Scientist: The target is a bacterial DNA-binding transcriptional regulator of the IclR family: MASAERASGLRDTVPVGAILPMTAGSAAQVLLAWEPPEAVMPLLPRCKFTGKTLAEVRRRGWAQSVAERELGVASVSAPIRDRTGRVIASISVSGPIERLGKRPGDRHAMAVVRAGQRLSGL

The starting binder is this nanobody: EVQLVESGGGLVQPGGSLTLSCAASGSISILLIMAWYRQAPGKKRELVAGIIVLTRKTYADSVKGRFTISRDNAKNSVYLQMNSLRAEDTAVYYCAVSETLKPSDLHWGQGTLVTVSS

Predicted starting complex, target first:
């Protein structure tokens, strides 16, 4: 299932399924990866990912997670940016590990990154 | 469940300053929206200032240059520094927060009254 989390305009973007905490999962990694370290560091003890995880996300341009948010679930996420280049939302593909694999980015990162670029403000 | 405690409201003269504070508590993850709204008598509740995804700030045109929003992520707290206050800033100010990017998921405080008068 694909979903987008938006930061701008306070517009409604409804993810499918239960309300999910932003301390775990690939969407959370994307939303935090490009935020200043001083804003993120106090939050990291609550997260199931680390500063190293966020550094990898910044380097490759996308995030993935397996069983961080829910057992049996894998996801891949990429940023949606505004005209200034700031990350304002994330776009994700998520589903069962059986379908997406333990490294879902191997198969899905390029498509998700391109979708995020298409949704970005230019 | 998110619980919000607002403070810092009161009576102040025109040109004066106040700092509003809001502490969020309960079983919470990361707050992706932290905002201040206000409602004056007979008017709709309006956004005053917000922080989206930790650092992206937005302000109503009427308060730009006079109000500054900030957050303390270690304390799950949001602040509104209000300078150069005017009579038209008189309102009940509400803290609003969300663990998602959806405005429909906002949790609301009970409000703190700010009165700008001689």
């Amino acid at each position: 299932m694909a979903s987008a989390e938006r930061a701008s305009g306070l517009r409604d973007t409804v993810p499918v399924g239960a309300i999910l905490p932003m301390t775990a999962g690939s969407a959370a990694q994307v939303l935090l990866a490009w935020e200043p370290p001083e804003a993120v560091m106090p939050l990291l003890p609550r997260c199931k990912f680390t500063g190293k995880t966020l550094a990898e996300v910044r380097r490759r341009g996308w995030a993935q997670s397996v069983a961080e948010r829910e057992l049996g679930v894998a996801s891949v996420s990429a940023p949606i940016r505004d005209r200034t280049g700031r990350v304002i939302a994330s776009i994700s593909v998520s589903g069962p590990i059986e379908r997406l694999g333990k490294r879902p980015g191997d198969r899905h990162a390029m498509a998700v990154v391109r979708a995020g670029q298409r949704l970005s403000g230019l | 469940e998110v619980q919000l405690v607002e403070s810092g409201g009161g009576l102040v003269q025109p040109g004066g300053s106040l700092t509003l504070s809001c502490a969020a508590s309960g079983s919470i993850s990361i707050l992706l929206i932290m905002a201040w709204y206000r409602q004056a008598p007979g008017k709709k509740r309006e956004l005053v200032a917000g922080i989206i995804v930790l650092t992206r700030k937005t302000y109503a045109d009427s308060v730009k240059g006079r109000f500054t929003i900030s957050r303390d992520n270690a304390k799950n707290s949001v602040y509104l520094q209000m300078n150069s206050l005017r009579a038209e800033d008189t309102a009940v100010y509400y803290c609003a927060v969300s663990e998602t990017l959806k405005p429909s998921d906002l949790h609301w405080g009970q409000g703190t009254l700010v009165t700008v008068s001689s």

How does it sit on the target?

Colleague: Nothing here is measured in a lab; structures and outcomes alike are computed. Numbering is sequential along each chain, not an antibody scheme.

In the binder's CDR1 loop, I30 rests against target M22, T23 and L43, and L32 against target M22. In CDR2, V53 and L54 cover a largely hydrophobic patch around target L31, L32 and L43, while T55 hydrogen-bonds to target E35 and R86. CDR3's L101 also reaches target L31. Framework N73 and N76 hydrogen-bond to the target's A39 backbone and R46, respectively.

Scientist: Binder L54 nestles among target L32, E35, A39, V40 and L43. How does L54G bind compared with its parent, the best design so far?

Colleague: Far more weakly, in the prediction, and with no reliable pose. Glycine probably leaves that patch uncovered and loosens the loop. The parent stays.

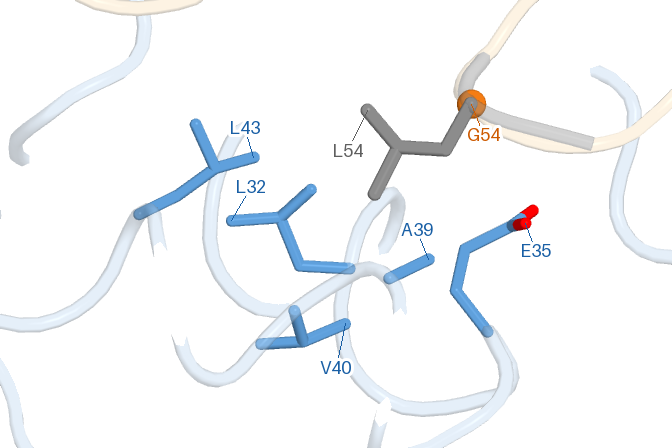
L54G beside target L32, E35, A39, V40 and L43, with the old side chain gray, the new residue orange and target residues blue. Each close-up shows one of several predicted models, with close polar atoms joined by dashes; the description keeps to bonds found in a majority of the models.

Scientist: Take V53H+R56Q+T100Y+P103W. V53 touches target L31 and E35, and R56 meets target R86 and forms a salt bridge with D82. In CDR3, T100 grazes target I19 and P103 touches target R11. Is this a weaker binder?

Colleague: Predicted stronger, in fact, so it becomes the parent. H53 hydrogen-bonds to the target backbone at L31 and V87, and Y100 lies against target I19 and L20. Q56 keeps target R86 but loses the salt bridge, and W103 finds no lasting partner. The new hydrogen bonds and aromatic packing may both help, but neither is isolated.

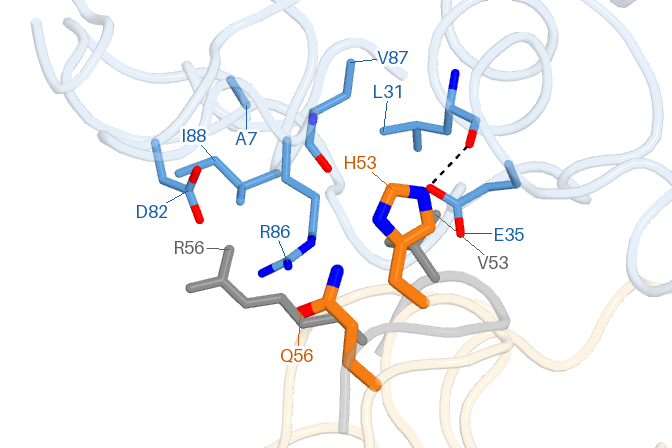
V53H+R56Q with target L31, E35, D82, R86 and V87.

Scientist: Consider S29K+I30V+L54I+Y100R. S29 skims target P21, T23 and R46, while the others cover target M22, L43 and I19. True or false: this mutant binds less well than the parent.

Colleague: True, predicted binding is much poorer, with no dependable pose. Reshaping two aliphatic contacts and putting a charge beside target I19 could spoil the packing, though the blame can't be divided.

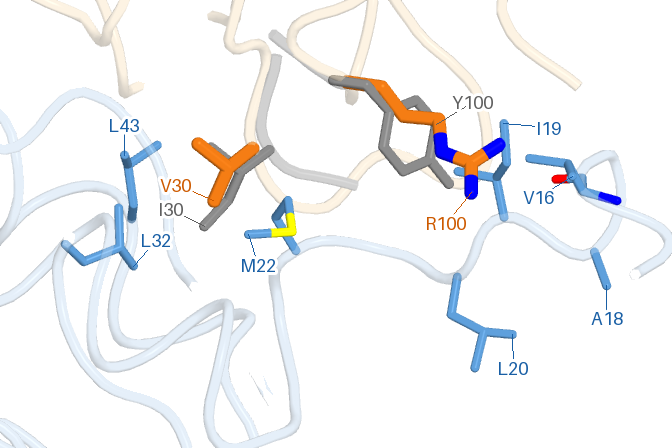
Y100R+I30V with target I19, L20, M22 and L43.

Scientist: In I28R+H53Y+T55L+Y100W, I28 only brushes target T23 and R46, but H53 bonds to the target backbone, T55 bonds to target E35, and Y100 covers target I19 and L20. How does it compare?

Colleague: Its computed binding is far weaker, and its placement uncertain. Leucine cannot make threonine's side-chain hydrogen bond, and tyrosine may be too long to reproduce histidine's.

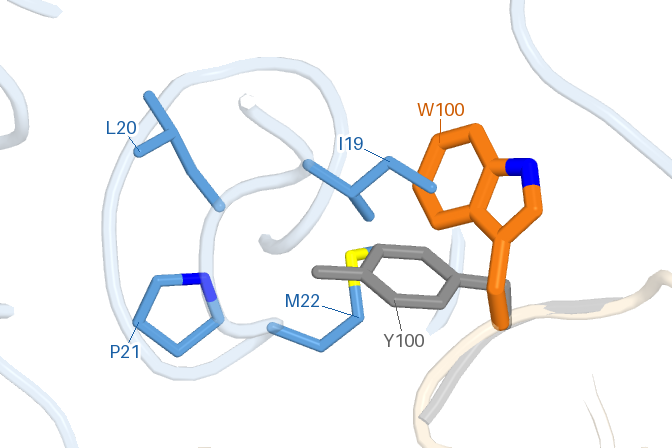
Y100W with target I19, L20, P21 and M22.

Scientist: I28Q+I30V+H53I+Q56F alters CDR1's contacts around target T23, H53's backbone bonds and Q56's contact with target R86. Does it weaken binding?

Colleague: No, it's predicted to be about equivalent, so the parent stays. Q28 grazes target T23, V30 keeps target M22 and L43, and F56 lies against target R86. I53 loses the backbone bonds but touches target E35 and I88, while binder L54 regains target L32, A39 and V40. Added packing may offset the lost hydrogen bonds, which include the framework's to target R46.

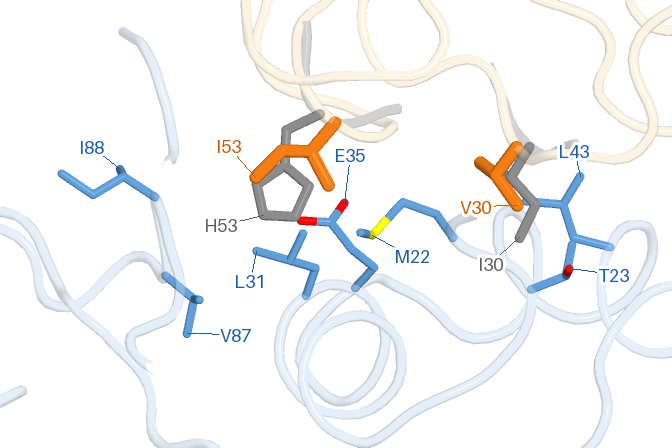
H53I+I30V with target M22, E35, L43 and I88.

Scientist: I28Q+H53R+L54R+Y100W replaces residues next to target T23, L31, L43 and I19, respectively. True or false: it no longer matches the parent.

Colleague: True, it's expected to bind far less well, and no clear pose emerges. Adjacent arginines probably suit this mostly nonpolar patch badly, even with target E35 nearby.

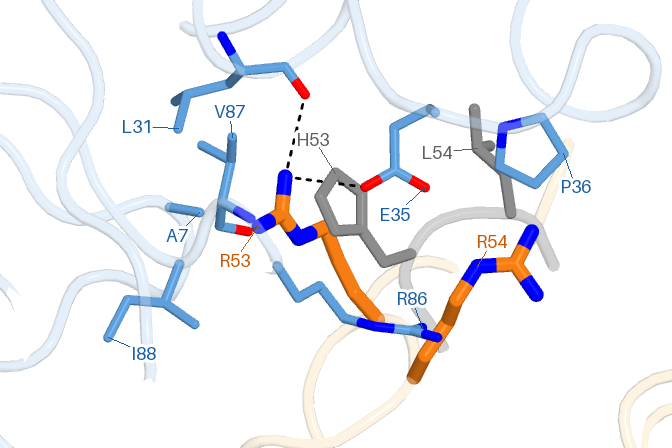
H53R+L54R with target L31, E35, P36, R86 and V87.

Scientist: S29F+I30F+H53R+Y100G changes CDR1 where it meets target P21 through T23, along with H53's backbone bonds and Y100's contact with target I19 and L20. Describe its binding.

Colleague: Modelled binding falls far below the parent's, with no trustworthy contacts. The phenylalanines may crowd CDR1, arginine may fit poorly, and glycine removes a packing surface. Any of these could contribute.

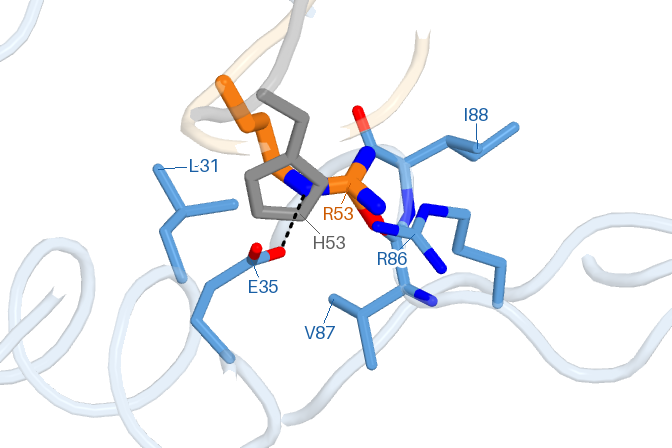
H53R with target L31, E35, R86, V87 and I88.

Scientist: Y100D alone replaces the ring lying against target I19 and L20. Does that make a weaker binder?

Colleague: Yes, far weaker by prediction, with no settled pose. In this parent, the ring may help steady CDR3 on those nonpolar residues, a role that a short, charged aspartate would fill poorly.

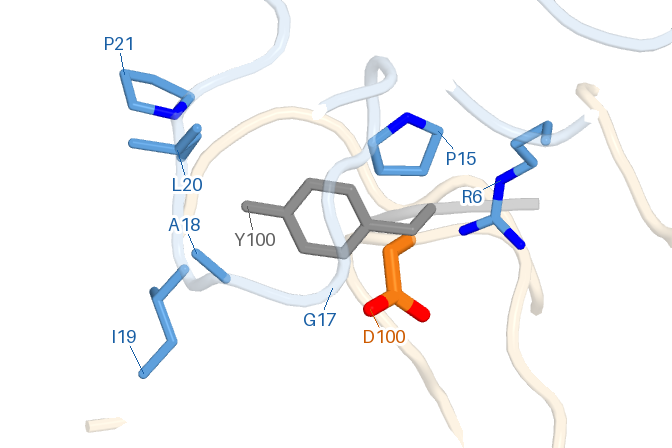
Y100D with target A18, I19, L20 and P21.

Scientist: I28Y+H53M+L54M+Q56D alters a light touch on target T23 and CDR2's contacts with target L31, E35, L43 and R86. True or false: it binds less well.

Colleague: True, computed binding drops sharply and the pose is unresolved. Methionine cannot donate histidine's side-chain hydrogen bond and is more flexible than leucine, so CDR2 may lose its fit, though no mutation is isolated.

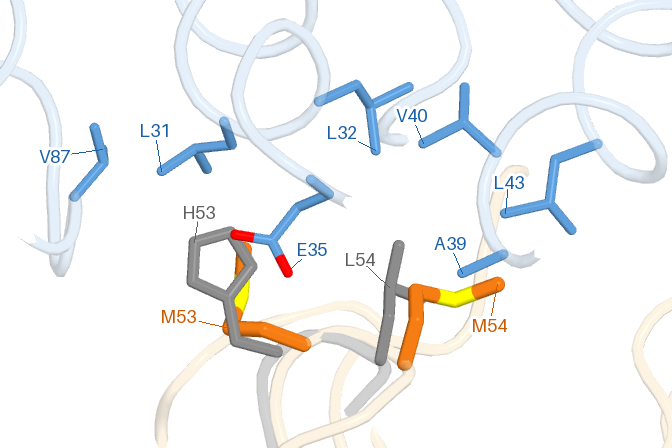
H53M+L54M with target L31, L32, E35, L43 and V87.

Scientist: In S29I+Q56R+Y100D, S29 skims target P21, T23 and R46, Q56 touches target R86, and Y100 covers target I19 and L20. How does this mutant compare?

Colleague: It's predicted to bind more tightly and becomes the parent. The pose shifts: the restored R56 hydrogen-bonds to the target's V87 backbone, despite the like charge of target R86 nearby, and binder A74 gains a backbone hydrogen bond to target R46. I29 only grazes that arginine, and D100 has no stable contact. So Y100D, very damaging alone, is tolerated here, perhaps because the shifted pose depends less on that position.

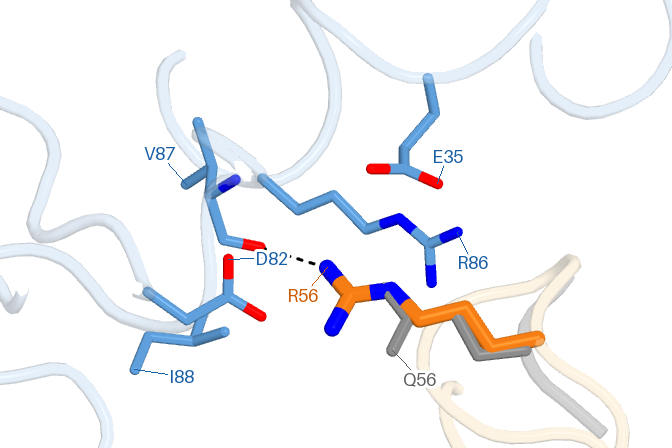
Q56R with target E35, D82, R86 and V87.

Scientist: Take H53W+T55I+R56D+D100L. H53 and R56 bond to the target backbone, T55 touches target P36, and D100 lacks a steady partner. Is binding weaker?

Colleague: Yes, much weaker in the prediction, with no convincing placement. Tryptophan may be too bulky at 53, and aspartate too short and unable to donate arginine's hydrogen bond, though their effects aren't separated.

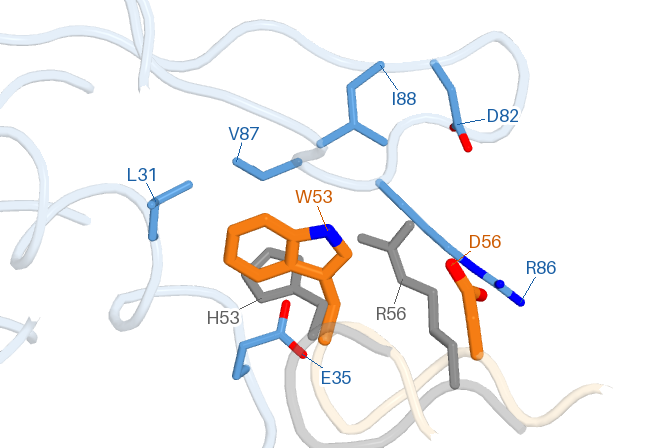
H53W+R56D with target L31, E35, D82, R86 and V87.

Scientist: I28Q+I30L+L32V+E99I changes CDR1's packing against target M22, T23 and L43, plus E99's contact from CDR3 to target I19. True or false: it falls short of the parent.

Colleague: True, expected binding is far poorer, and no pose is reliable. I30L and L32V preserve hydrophobicity, so shape may matter around target M22, but the other mutations could equally be responsible.

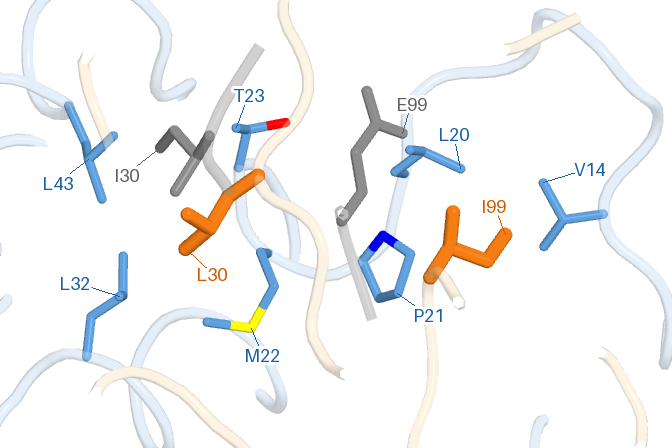
I30L+E99I with target L20, P21, M22, T23 and L43.

Scientist: L32W+L54H+R56L+E99Y replaces residues resting on target M22, L43, R86 and I19, respectively. How does it bind relative to the parent?

Colleague: Far more weakly, as modelled, without a well-defined pose. Possible causes include crowding by the large rings, a polar histidine on leucine's patch, and losing R56's bond to target V87.

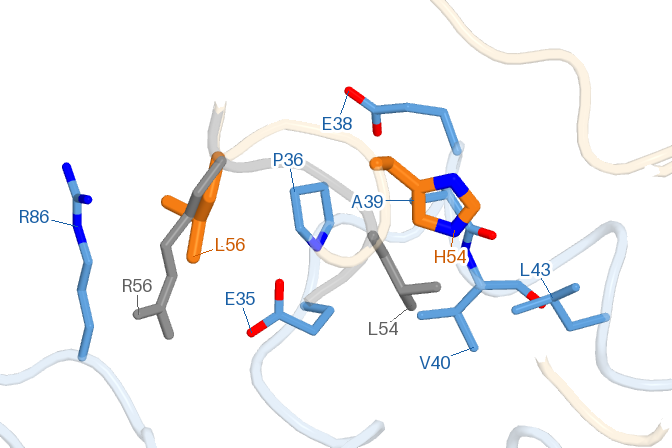
R56L+L54H with target E35, P36, L43 and R86.

Scientist: I28R+I29Q+I30G+L32F rewrites the CDR1 face that meets target M22, T23, L43 and, lightly, R46. Does it weaken the binder?

Colleague: Yes, predicted binding is much weaker, and the contacts can't be trusted. Replacing the isoleucines probably strips away useful nonpolar surface, and phenylalanine may add a poor fit.

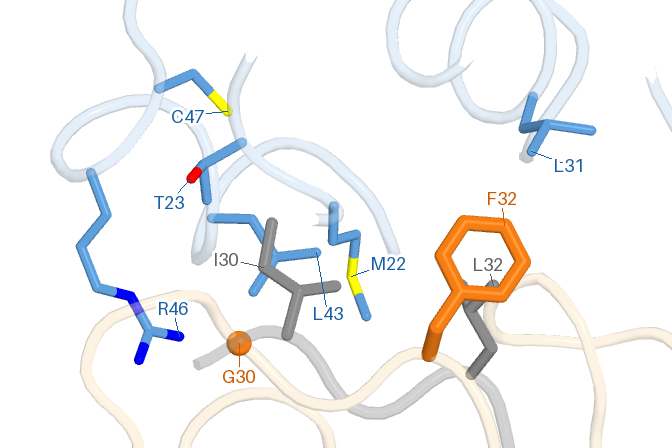
I30G+L32F with target M22, T23, L43 and R46.

Scientist: K102H changes a CDR3 residue with no lasting target contact. True or false: it binds less well.

Colleague: False, it's predicted to bind about as well, and the parent stays. H102 merely brushes target S3, and binder I28 picks up target R46. Position 102 seems peripheral.

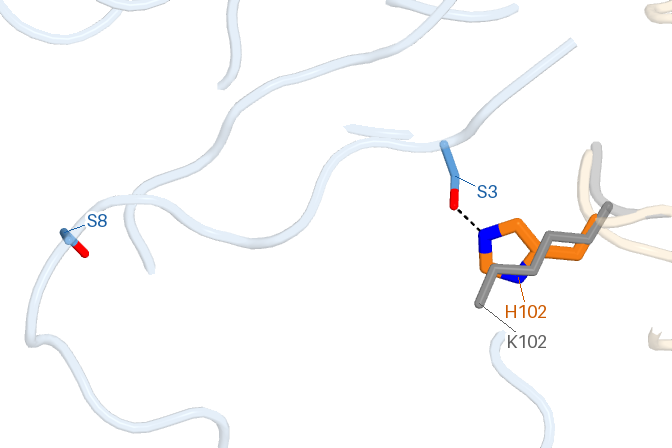
K102H with target S3 and S8.

Scientist: L32M changes the binder leucine lying against target M22. Describe its binding compared with the parent.

Colleague: Computed binding is tighter, making this the new parent. M32 still meets target M22, while binder I28 gains target R46 and N73 loses target P42. The contacts don't fully explain the gain, since K102H brings the same I28 contact without benefit. An unbranched, flexible methionine may simply fit target M22 better.

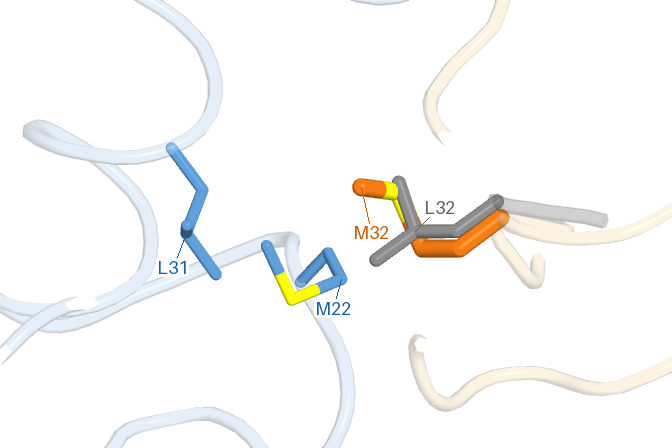
L32M with target M22 and L31.

Scientist: H53R replaces the histidine that touches target E35 and bonds to the backbone of target L31 and V87. Is this a weaker binder?

Colleague: Yes, far weaker by prediction, with no credible pose. Isoleucine is tolerated here in an earlier combination, so lost hydrogen bonds may not be the whole reason. Arginine's length and charge probably suit the site poorly.

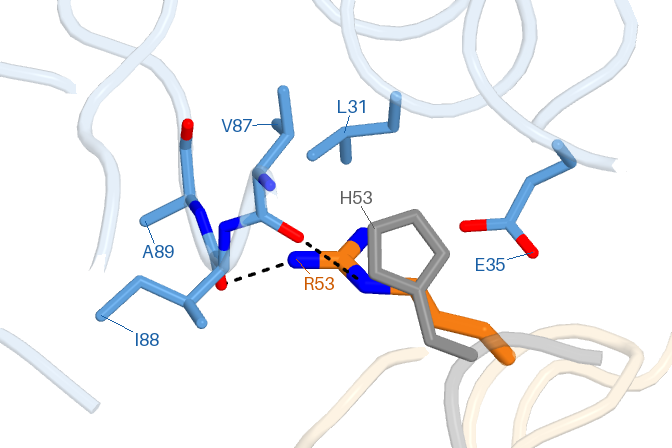
H53R with target L31, E35, V87, I88 and A89.

Scientist: Which design is best overall?

Colleague: The one carrying S29I+L32M+V53H+T100D+P103W relative to the start: EVQLVESGGGLVQPGGSLTLSCAASGSIIILMIMAWYRQAPGKKRELVAGIIHLTRKTYADSVKGRFTISRDNAKNSVYLQMNSLRAEDTAVYYCAVSEDLKWSDLHWGQGTLVTVSS

It's predicted to bind far better than the starting design, though confidence in its interface is only moderate.

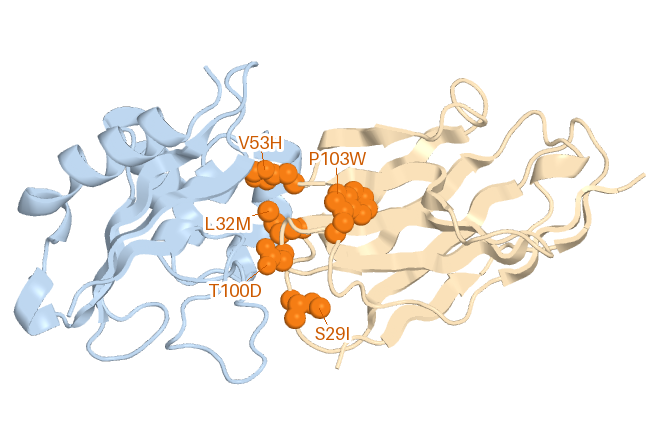
The final complex, with the target pale blue, the binder pale orange and side chains that differ from the start as orange spheres.

Scientist: What does this target want from a binder?

Colleague: The predictions favor nonpolar packing surrounded by hydrogen bonds. In CDR1, that means a branched aliphatic residue at 30 against target M22 and L43, and methionine at 32. In CDR2, they favor a compact residue at 53, such as histidine reaching the target's L31 and V87 backbone, leucine at 54 against target L43, and threonine at 55 beside target P36. Position 56 accepts several side chains, but in the final pose arginine bonds to target V87 and forms a salt bridge with target E35. Framework N73, A74 and N76 hold target R46, while E99 and L101 cover target I19 and L31.

The clearest things to avoid are glycine at 54 and arginine at 53. Aromatics at 30 or 32 and aspartate at 56 are suspect, but appear only in combinations. Position 100 depends on its surroundings: the predictions strongly favor tyrosine over aspartate in one pose, yet accept aspartate in the shifted one.